Shaping a minibinder against a ribonuclease P protein

Our target is the protein component of ribonuclease P from an Actinomycetota bacterium, part of the enzyme that trims the 5′ leader from precursor tRNA.

The target sequence is: MLARDQRLHPRSRVRSTIRHGRRVRSGPIVVHYVPDLARPRAAVVVGRGFGGAVQRHRRQRQVRHALADVWDRLPGGSYVVRALPADATYQELTHSLEAAVSRL

The starting minibinder, 65 residues long, is: QTVAEVVAEVKEYLKNYPSITGVDAMRTEDGHYVLFVDAKDGELYAYDYDPDETPEEVVGDDLPQ

Backbone model:
Amino acid sequence: MLARDQRLHPRSRVRSTIRHGRRVRSGPIVVHYVPDLARPRAAVVVGRGFGGAVQRHRRQRQVRHALADVWDRLPGGSYVVRALPADATYQELTHSLEAAVSRL
Amino acid sequence: QTVAEVVAEVKEYLKNYPSITGVDAMRTEDGHYVLFVDAKDGELYAYDYDPDETPEEVVGDDLPQ
């Protein structure tokens, strides 16, 4: 879903964003943010949903879709969007992401 | 379970995946791990999981072989 120029890389940058970024949580969504770039770049990190990898892959797509919807409103910087293991519907995930981003 | 133990378990699960070039992990403040998996084409895969999950439960068939 994310274009190559929208992806946060390399691994060391993802790690530092998690360690040092502003951390905002809304339900099962945690956003880590550092205002270190002119444009947004993001990594999506998804935990277990119900029962395993199939549900994890589905959640990854859901979070990427939600992130694409807000992309043009994101301030520049490095983002790590974590979807923690939770019994949550797609609508709940989407609203949680929007809420977390609004509080950056 | 330590970061090194997590990485070793994942490396063993992926030992027959020639497309995978690196595995690393970090512990988060909330008691979870973020797993990083590098592939040959420069792609980075990242997963959030807890210590009760097996590598297969986390990555499944999501990764290139």
């Amino acid at each position: 879903m994310l274009a190559r120029d929208q992806r946060l890389h390399p691994r060391s940058r993802v790690r530092s964003t998690i360690r040092h970024g502003r951390r905002v949580r809304s339900g099962p969504i945690v956003v880590h943010y550092v205002p270190d770039l002119a444009r947004p770049r993001a990594a999506v990190v998804v935990g277990r949903g119900f029962g395993g990898a199939v549900q994890r892959h589905r959640r990854q797509r859901q979070v990427r879709h939600a992130l694409a919807d807000v992309w043009d409103r994101l301030p520049g910087g490095s983002y790590v969007v974590r979807a923690l293991p939770a019994d949550a519907t797609y609508q709940e995930l989407t609203h949680s992401l929007e809420a977390a981003v609004s509080r950056l | 379970q330590t970061v090194a133990e997590v990485v070793a378990e994942v490396k063993e699960y992926l030992k027959n995946y020639p497309s995978i070039t690196g595995v690393d992990a970090m512990r988060t403040e909330d008691g979870h791990y973020v797993l990083f998996v590098d592939a040959k084409d420069g792609e980075l895969y990242a997963y959030d999981y807890d210590p009760d999950e097996t590598p297969e439960e986390v990555v499944g068939d999501d990764l290139p072989q």

The target's site is rich in arginine. Its helices present Arg11, Arg15 and Arg56, its strands Arg23 and Arg82, and a loop Arg48. Among these lie the target's nonpolar Val14, Ile18, Val45 and Pro85. The starting binder meets this surface with three strands, nearby loops and its second helix. Every arginine named below belongs to the target.

All the structures and binding outcomes here come from prediction, and none has been measured. Each variant makes one swap in the binder and is compared with the baseline, the best design so far.

Does binding survive Phe36Tyr intact? No, it is predicted to weaken greatly. Phe36, on the binder's second strand, rests against the target's Arg11, Val14 and Arg15, and with tyrosine there the binder cannot be placed with confidence. The only addition is a hydroxyl, which suggests that this spot has little room or no good partner for a polar group at the ring's tip.

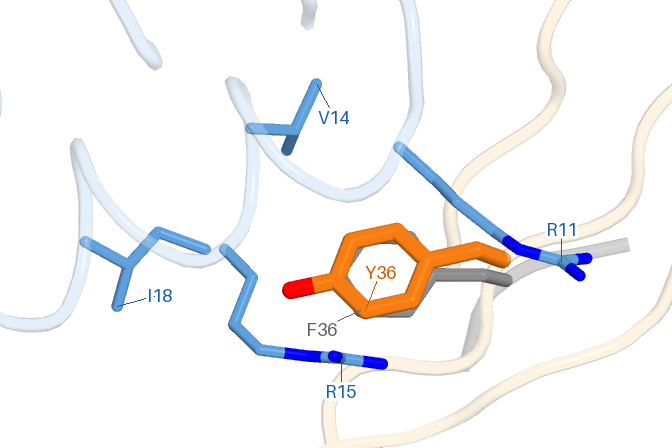
Phe36Tyr, with the old side chain in gray, the new one in orange and the target's Arg11, Val14, Arg15 and Ile18 in blue. Here and below, any dashes link polar atoms that lie close in one sampled model; only those that persist from model to model count as bonds in the text.

How does Glu53Lys alter the interaction? The predicted interaction is diminished. Glu53, in a binder loop, lies against Arg48 and forms salt bridges with it and Arg56, whereas lysine finds no lasting contact. Elsewhere the binder's His32 gains a hydrogen bond to Arg48, but its Asp24 loses the bridge to Arg11. A positive charge is probably unwelcome so close to these arginines.

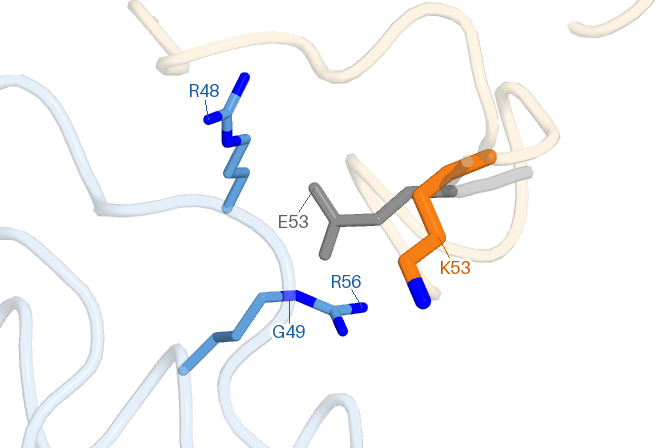
Glu53Lys beside the target's Arg48, Gly49 and Arg56.

Does the Glu43Tyr variant retain, exceed or fall short of the baseline's binding? It is predicted to retain it. The binder's loop residue Glu43 gives up a salt bridge to Arg7, while tyrosine leans on that arginine and hydrogen bonds to Arg64. This looks like an even trade, and the swap is not kept.

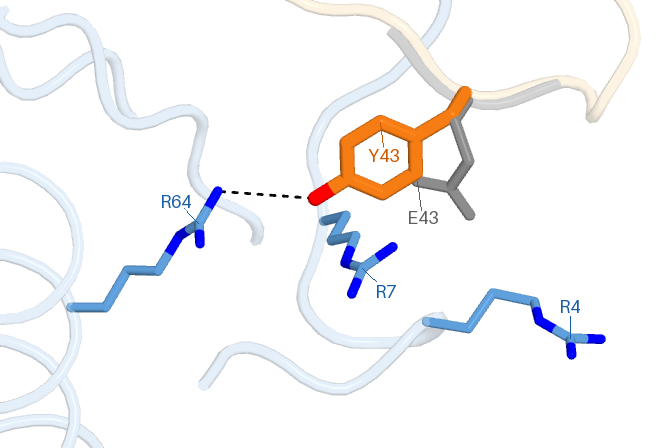
Glu43Tyr with the target's Arg4, Arg7 and Arg64.

Does Phe36Trp favor binding or disfavor it? The prediction is that it disfavors it. Tryptophan touches the same target residues as phenylalanine, Arg11, Val14 and Arg15. The binder's Asp62 gains a hydrogen bond to the target's His57, but its Asp24 loses the salt bridge to Arg11. Perhaps the larger ring fits only by disturbing its neighbors.

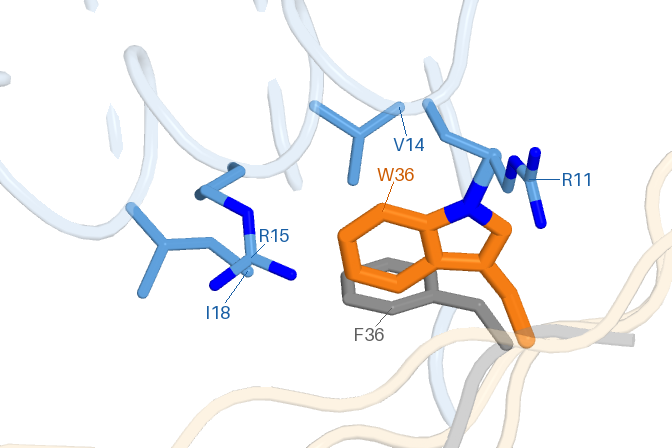
Phe36Trp among the target's Arg11, Val14, Arg15 and Ile18.

What does Tyr47Ala do to affinity? It leaves the computed affinity about the same. Tyr47, on the binder's third strand, lies against Arg56, while alanine only grazes the target's Val45 and Val46. Meanwhile the binder's Ala46 settles onto that Val45, and its Asp62 forms a salt bridge with Arg56. The ring seems dispensable, possibly because these contacts make up for it.

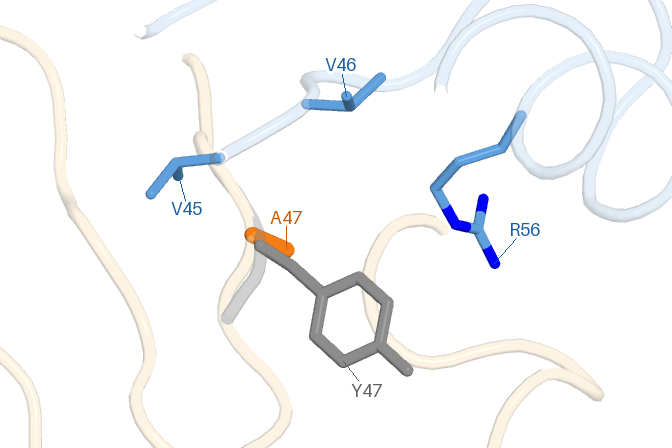
Tyr47Ala near the target's Val45, Val46 and Arg56.

If the baseline acquires Phe36Glu, which way does binding move? Far downward, according to the prediction. Phenylalanine's contacts with the target's Arg11, Val14 and Arg15 give way to a complex with no reliable arrangement. An acid might seem a natural partner for arginines, but their long stems are hydrocarbon, and together with the valine they probably form a patch that needs nonpolar cover.

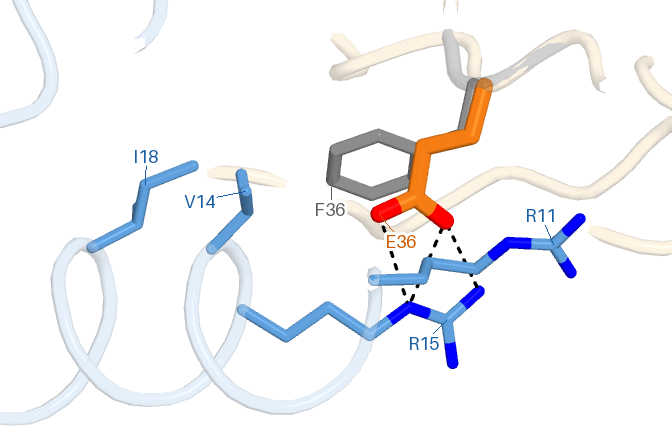
Phe36Glu with the target's Arg11, Val14, Arg15 and Ile18.

Does binding come through Leu44Ala intact? Yes, predicted binding is essentially intact. Leu44, in a binder loop, rests on Arg11, and the shorter alanine keeps no regular contact with the target. That touch apparently contributes little, though removing it brings no gain either.

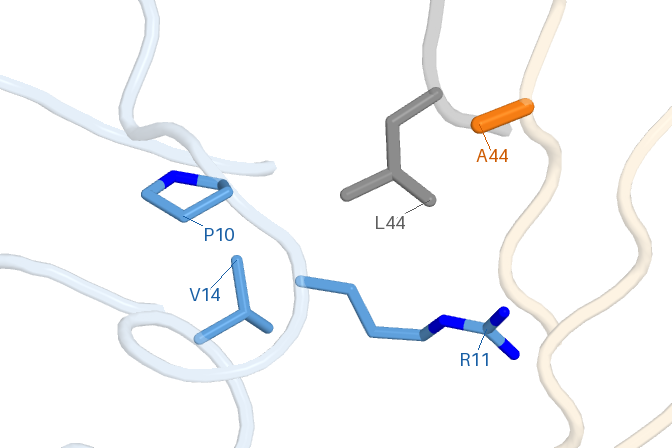
Leu44Ala beside the target's Pro10, Arg11 and Val14.

How does Tyr47Ile change the interaction? It leaves the modelled interaction much as it was. Isoleucine takes over tyrosine's contact with Arg56, and the binder's Ala46 again meets the target's Val45. With aromatic, branched and small side chains faring alike, binder position 47 appears permissive.

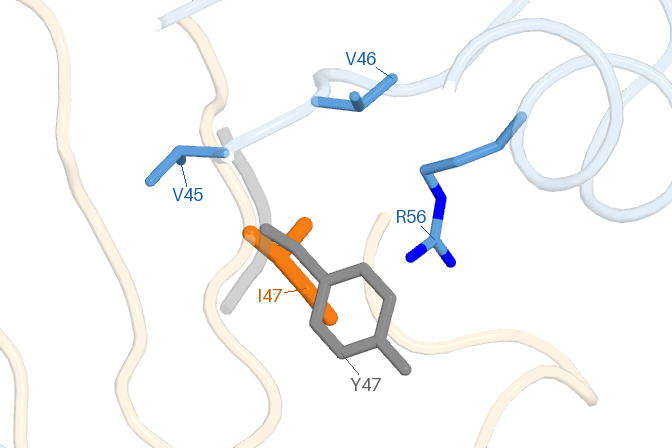
Tyr47Ile with the target's Val45, Val46 and Arg56.

Does the His32Tyr variant match the baseline, beat it or fall short? Its predicted binding falls far short. His32, on the binder's second strand, sits against the target's Pro85, and the variant has no dependable docked position. The longer tyrosine may crowd that target loop, but without trustworthy contacts this remains a guess.

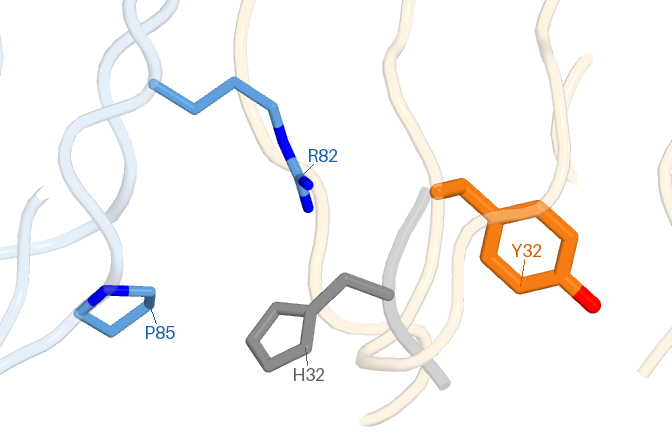
His32Tyr laid onto the earlier design's pose, with the target's Arg82 and Pro85.

Does Phe36Val help binding or hinder it? It is predicted to hinder it. With valine replacing the ring that covers the target's Arg11, Val14 and Arg15, the binder's placement becomes uncertain. Valine is nonpolar and well suited to a strand, so those qualities alone seem insufficient. It probably lacks the reach and flat face of phenylalanine.

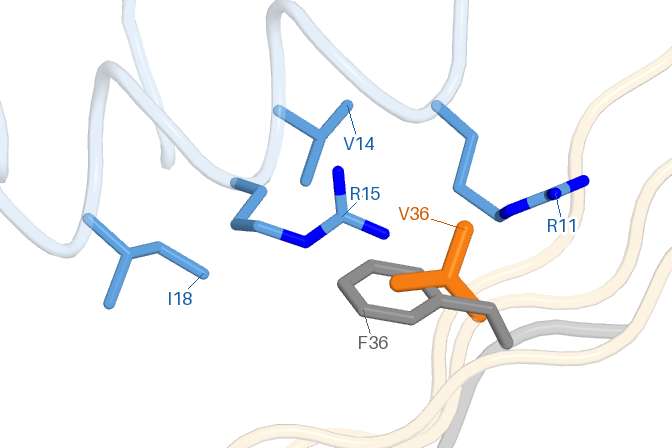
Phe36Val near the target's Arg11, Val14, Arg15 and Ile18.

What happens to affinity with Ala46Ser? It is expected to stay about level. Ala46, on the binder's third strand, only brushes the target's Val44, Val45 and Val46, while serine sits more firmly on Val45. The binder's Glu29 also reaches Arg23, and its Asp62 hydrogen bonds to the target's His57. Added contacts do not always make a better design, and the starting sequence remains the baseline.

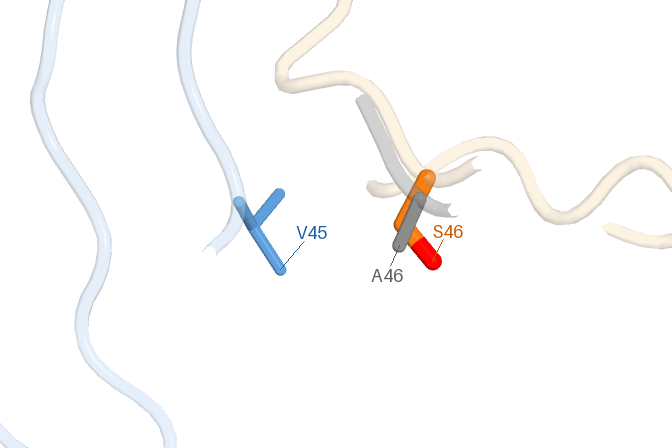
Ala46Ser beside the target's Val45.

Suppose the baseline takes on Asp38Gln: where does binding go? Probably nowhere, as the prediction stays flat. Asp38, on the binder's second strand, forms a salt bridge with Arg11, and glutamine holds no stable contact. The binder's Asp24 loses its own bridge to Arg11, while its Ala46 gains contact with the target's Val45. Pairing charges with Arg11 thus appears optional.

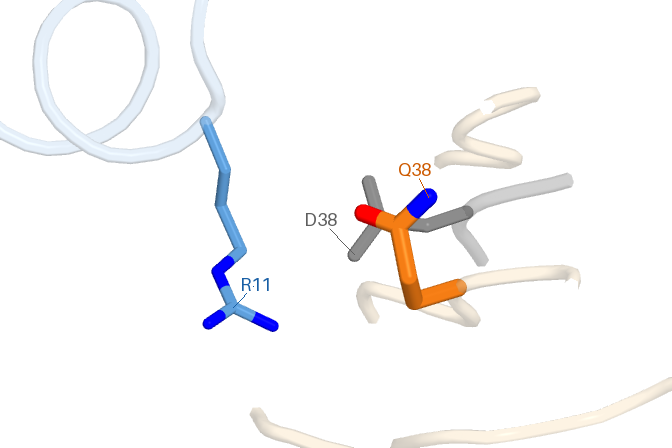
Asp38Gln beside the target's Arg11.

Does binding survive Asp48Phe unharmed? No, the modelled binding weakens. Asp48, on the binder's third strand, makes a backbone-to-backbone hydrogen bond with the target's Val46, a backbone hydrogen bond to Arg56 and a salt bridge with Arg82. Phenylalanine keeps both hydrogen bonds and spreads over the target's Val45, Val46, Gly47, Arg82 and Leu84. However, the salt bridge goes, and the binder's Tyr47 leaves Arg56. The charge pair is plausibly worth more here than the extra packing.

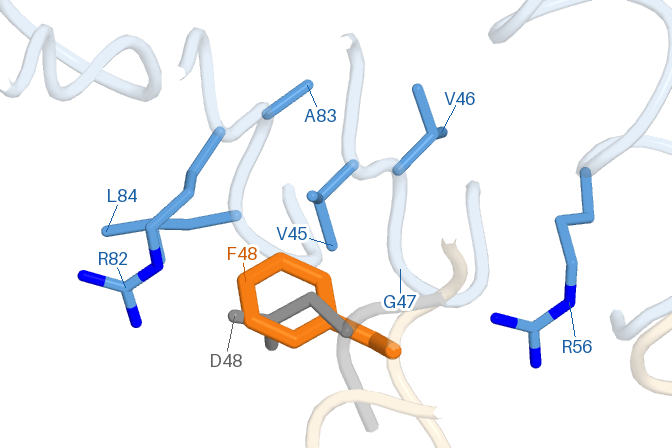
Asp48Phe among the target's Val45, Val46, Gly47, Arg56, Arg82 and Leu84.

What effect does Glu53Ala have on the interaction? The predicted interaction is greatly enhanced, and this variant becomes the baseline. Alanine still touches Arg48 but gives up glutamate's salt bridges to Arg48 and Arg56. Around it, the binder's Glu57 now bridges to Arg48, its Asp62 rests on Arg56 and its His32 meets the target's Leu84. The binder's Asp24 stops packing against Arg11, and its Ala25 loses a backbone hydrogen bond to Arg15.

Lysine removes the same salt bridges from position 53 and fares worse, so their loss alone explains neither result. A small, neutral residue may let the loop and the following helix settle better without bringing in a repelling charge.

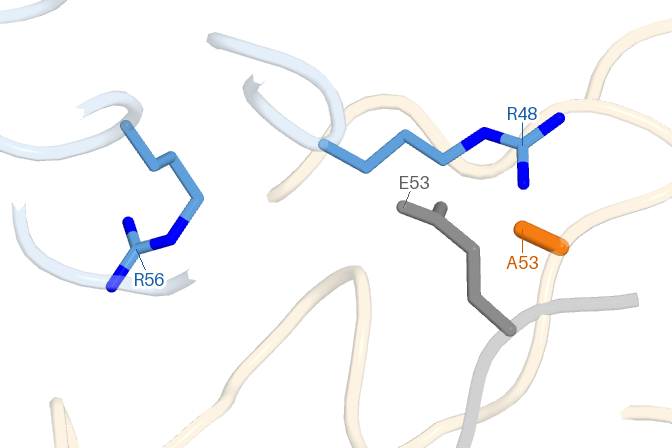
Glu53Ala with the target's Arg48 and Arg56.

Does the Gly60Asn variant retain, exceed or fall short of this new baseline's binding? It is predicted to fall far short. Gly60, in a binder loop, skims the target's Ala53, and asparagine only skims that residue and Arg56. Some contacts appear elsewhere, but the binder's Thr28 loses a hydrogen bond to Arg82, its His32 leaves the target's Leu84 and its Glu57 no longer lies against Arg48. Glycine may allow a turn or close approach on which the wider fit depends.

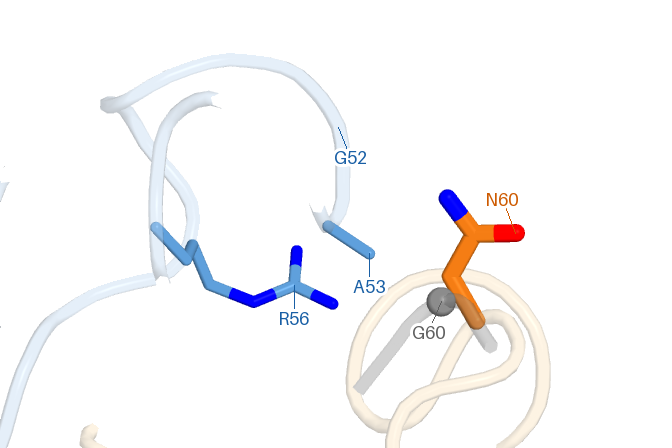
Gly60Asn near the target's Gly52, Ala53 and Arg56.

Does Gly22Lys favor binding or disfavor it? Neither, the prediction suggests. Gly22, on the binder's first strand, has no consistent target contact. Lysine lies against Arg11, which also brings two positive charges together, and the binder's Ala53 slips off Arg48. Packing and repulsion may roughly cancel, and the swap is not carried forward.

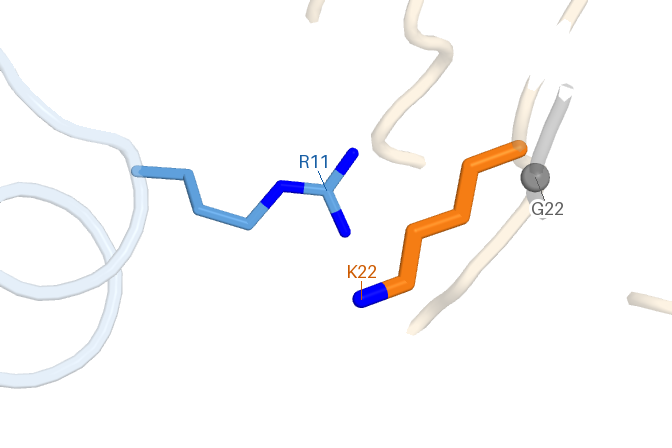
Gly22Lys beside the target's Arg11.

What does Phe36Met do to affinity? It sharply lowers the predicted affinity. Methionine keeps contact with the target's Arg11 and Val14 but misses Arg15. Although nearby binder residues gain contacts with those arginines, the binder's Thr28 loses its hydrogen bond to Arg82, its His32 parts from the target's Leu84 and its Ala53 leaves Arg48. A flexible chain seemingly cannot seat the binder as the rigid ring does.

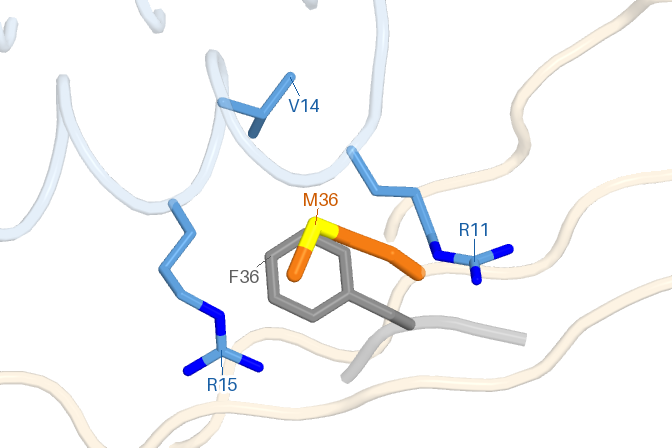
Phe36Met with the target's Arg11, Val14 and Arg15.

If Asp24Glu enters the baseline, in which direction does binding move? It is expected to stay flat. On the binder's first strand, either acid forms salt bridges with Arg11 and Arg15, though in the variant the binder's Ala53 loses touch with Arg48. The flexible arginines presumably accommodate the extra length, and the baseline keeps aspartate.

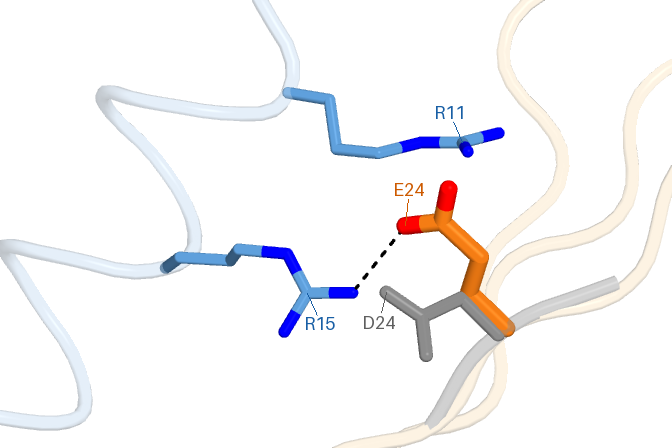
Asp24Glu with the target's Arg11 and Arg15.

Does binding survive Val59Met intact? Yes, and it is predicted to improve, so the swap joins the baseline. On the binder's second helix, valine and methionine alike only graze Arg56, so direct contact does not explain the gain. Elsewhere the binder's Glu57 and Gly60 gain backbone hydrogen bonds to Arg56 as its Tyr47 and Asp62 stop resting there, and its Glu29 replaces its Asp30 in a salt bridge with Arg82. Methionine may shift the helix end so that its backbone holds Arg56 better.

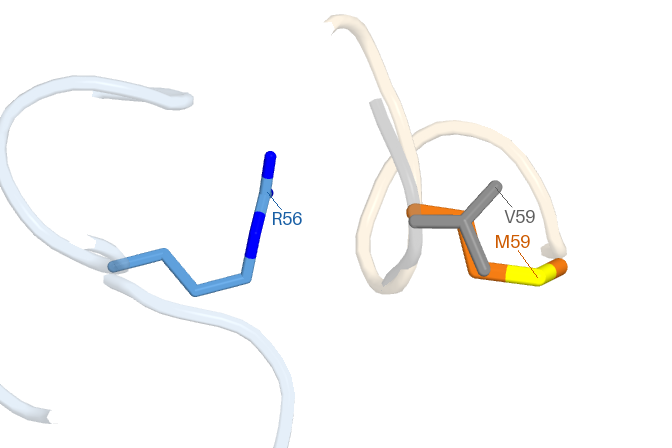
Val59Met beside the target's Arg56.

The best design overall carries Glu53Ala/Val59Met. It is predicted to bind far better than the starting design, and its interface is modelled with confidence.

Its sequence is: QTVAEVVAEVKEYLKNYPSITGVDAMRTEDGHYVLFVDAKDGELYAYDYDPDATPEEVMGDDLPQ

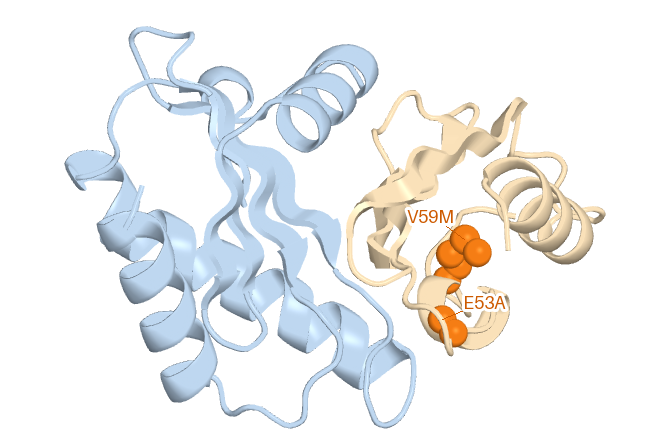
The whole final complex, with the target in pale blue, the binder in pale orange and the side chains of Glu53Ala/Val59Met as orange spheres.

So what does this target want from a binder? The predictions favor phenylalanine at binder position 36, covering the target's Val14 and lying against Arg11 and Arg15. Tyrosine, tryptophan, glutamate, valine and methionine all do worse. They also favor the binder's His32 beside the target's Leu84, and its Asp48, which pairs with the backbone of the target's Val46 and the charge of Arg82. The binder's Met26 and Val34 add nonpolar cover over the target's Ile18, though no variant tests them.

Near Arg48 and Arg56, the predictions favor a small, neutral alanine at binder position 53, methionine at 59 and glycine at 60. In that arrangement the binder's Asp50 and Glu57 form salt bridges with Arg48, while its residues 57, 58 and 60 hold Arg56 through backbone hydrogen bonds. Binder positions 22, 24, 38, 43, 44, 46 and 47 tolerate the swaps tried without clear benefit.

Besides replacing Phe36, the changes to avoid in the binder are tyrosine at 32, phenylalanine at 48, lysine at 53 and asparagine at 60. For all its arginines, this target does not reward every acid: the predictions favor well-placed charges around side chains of the right shape.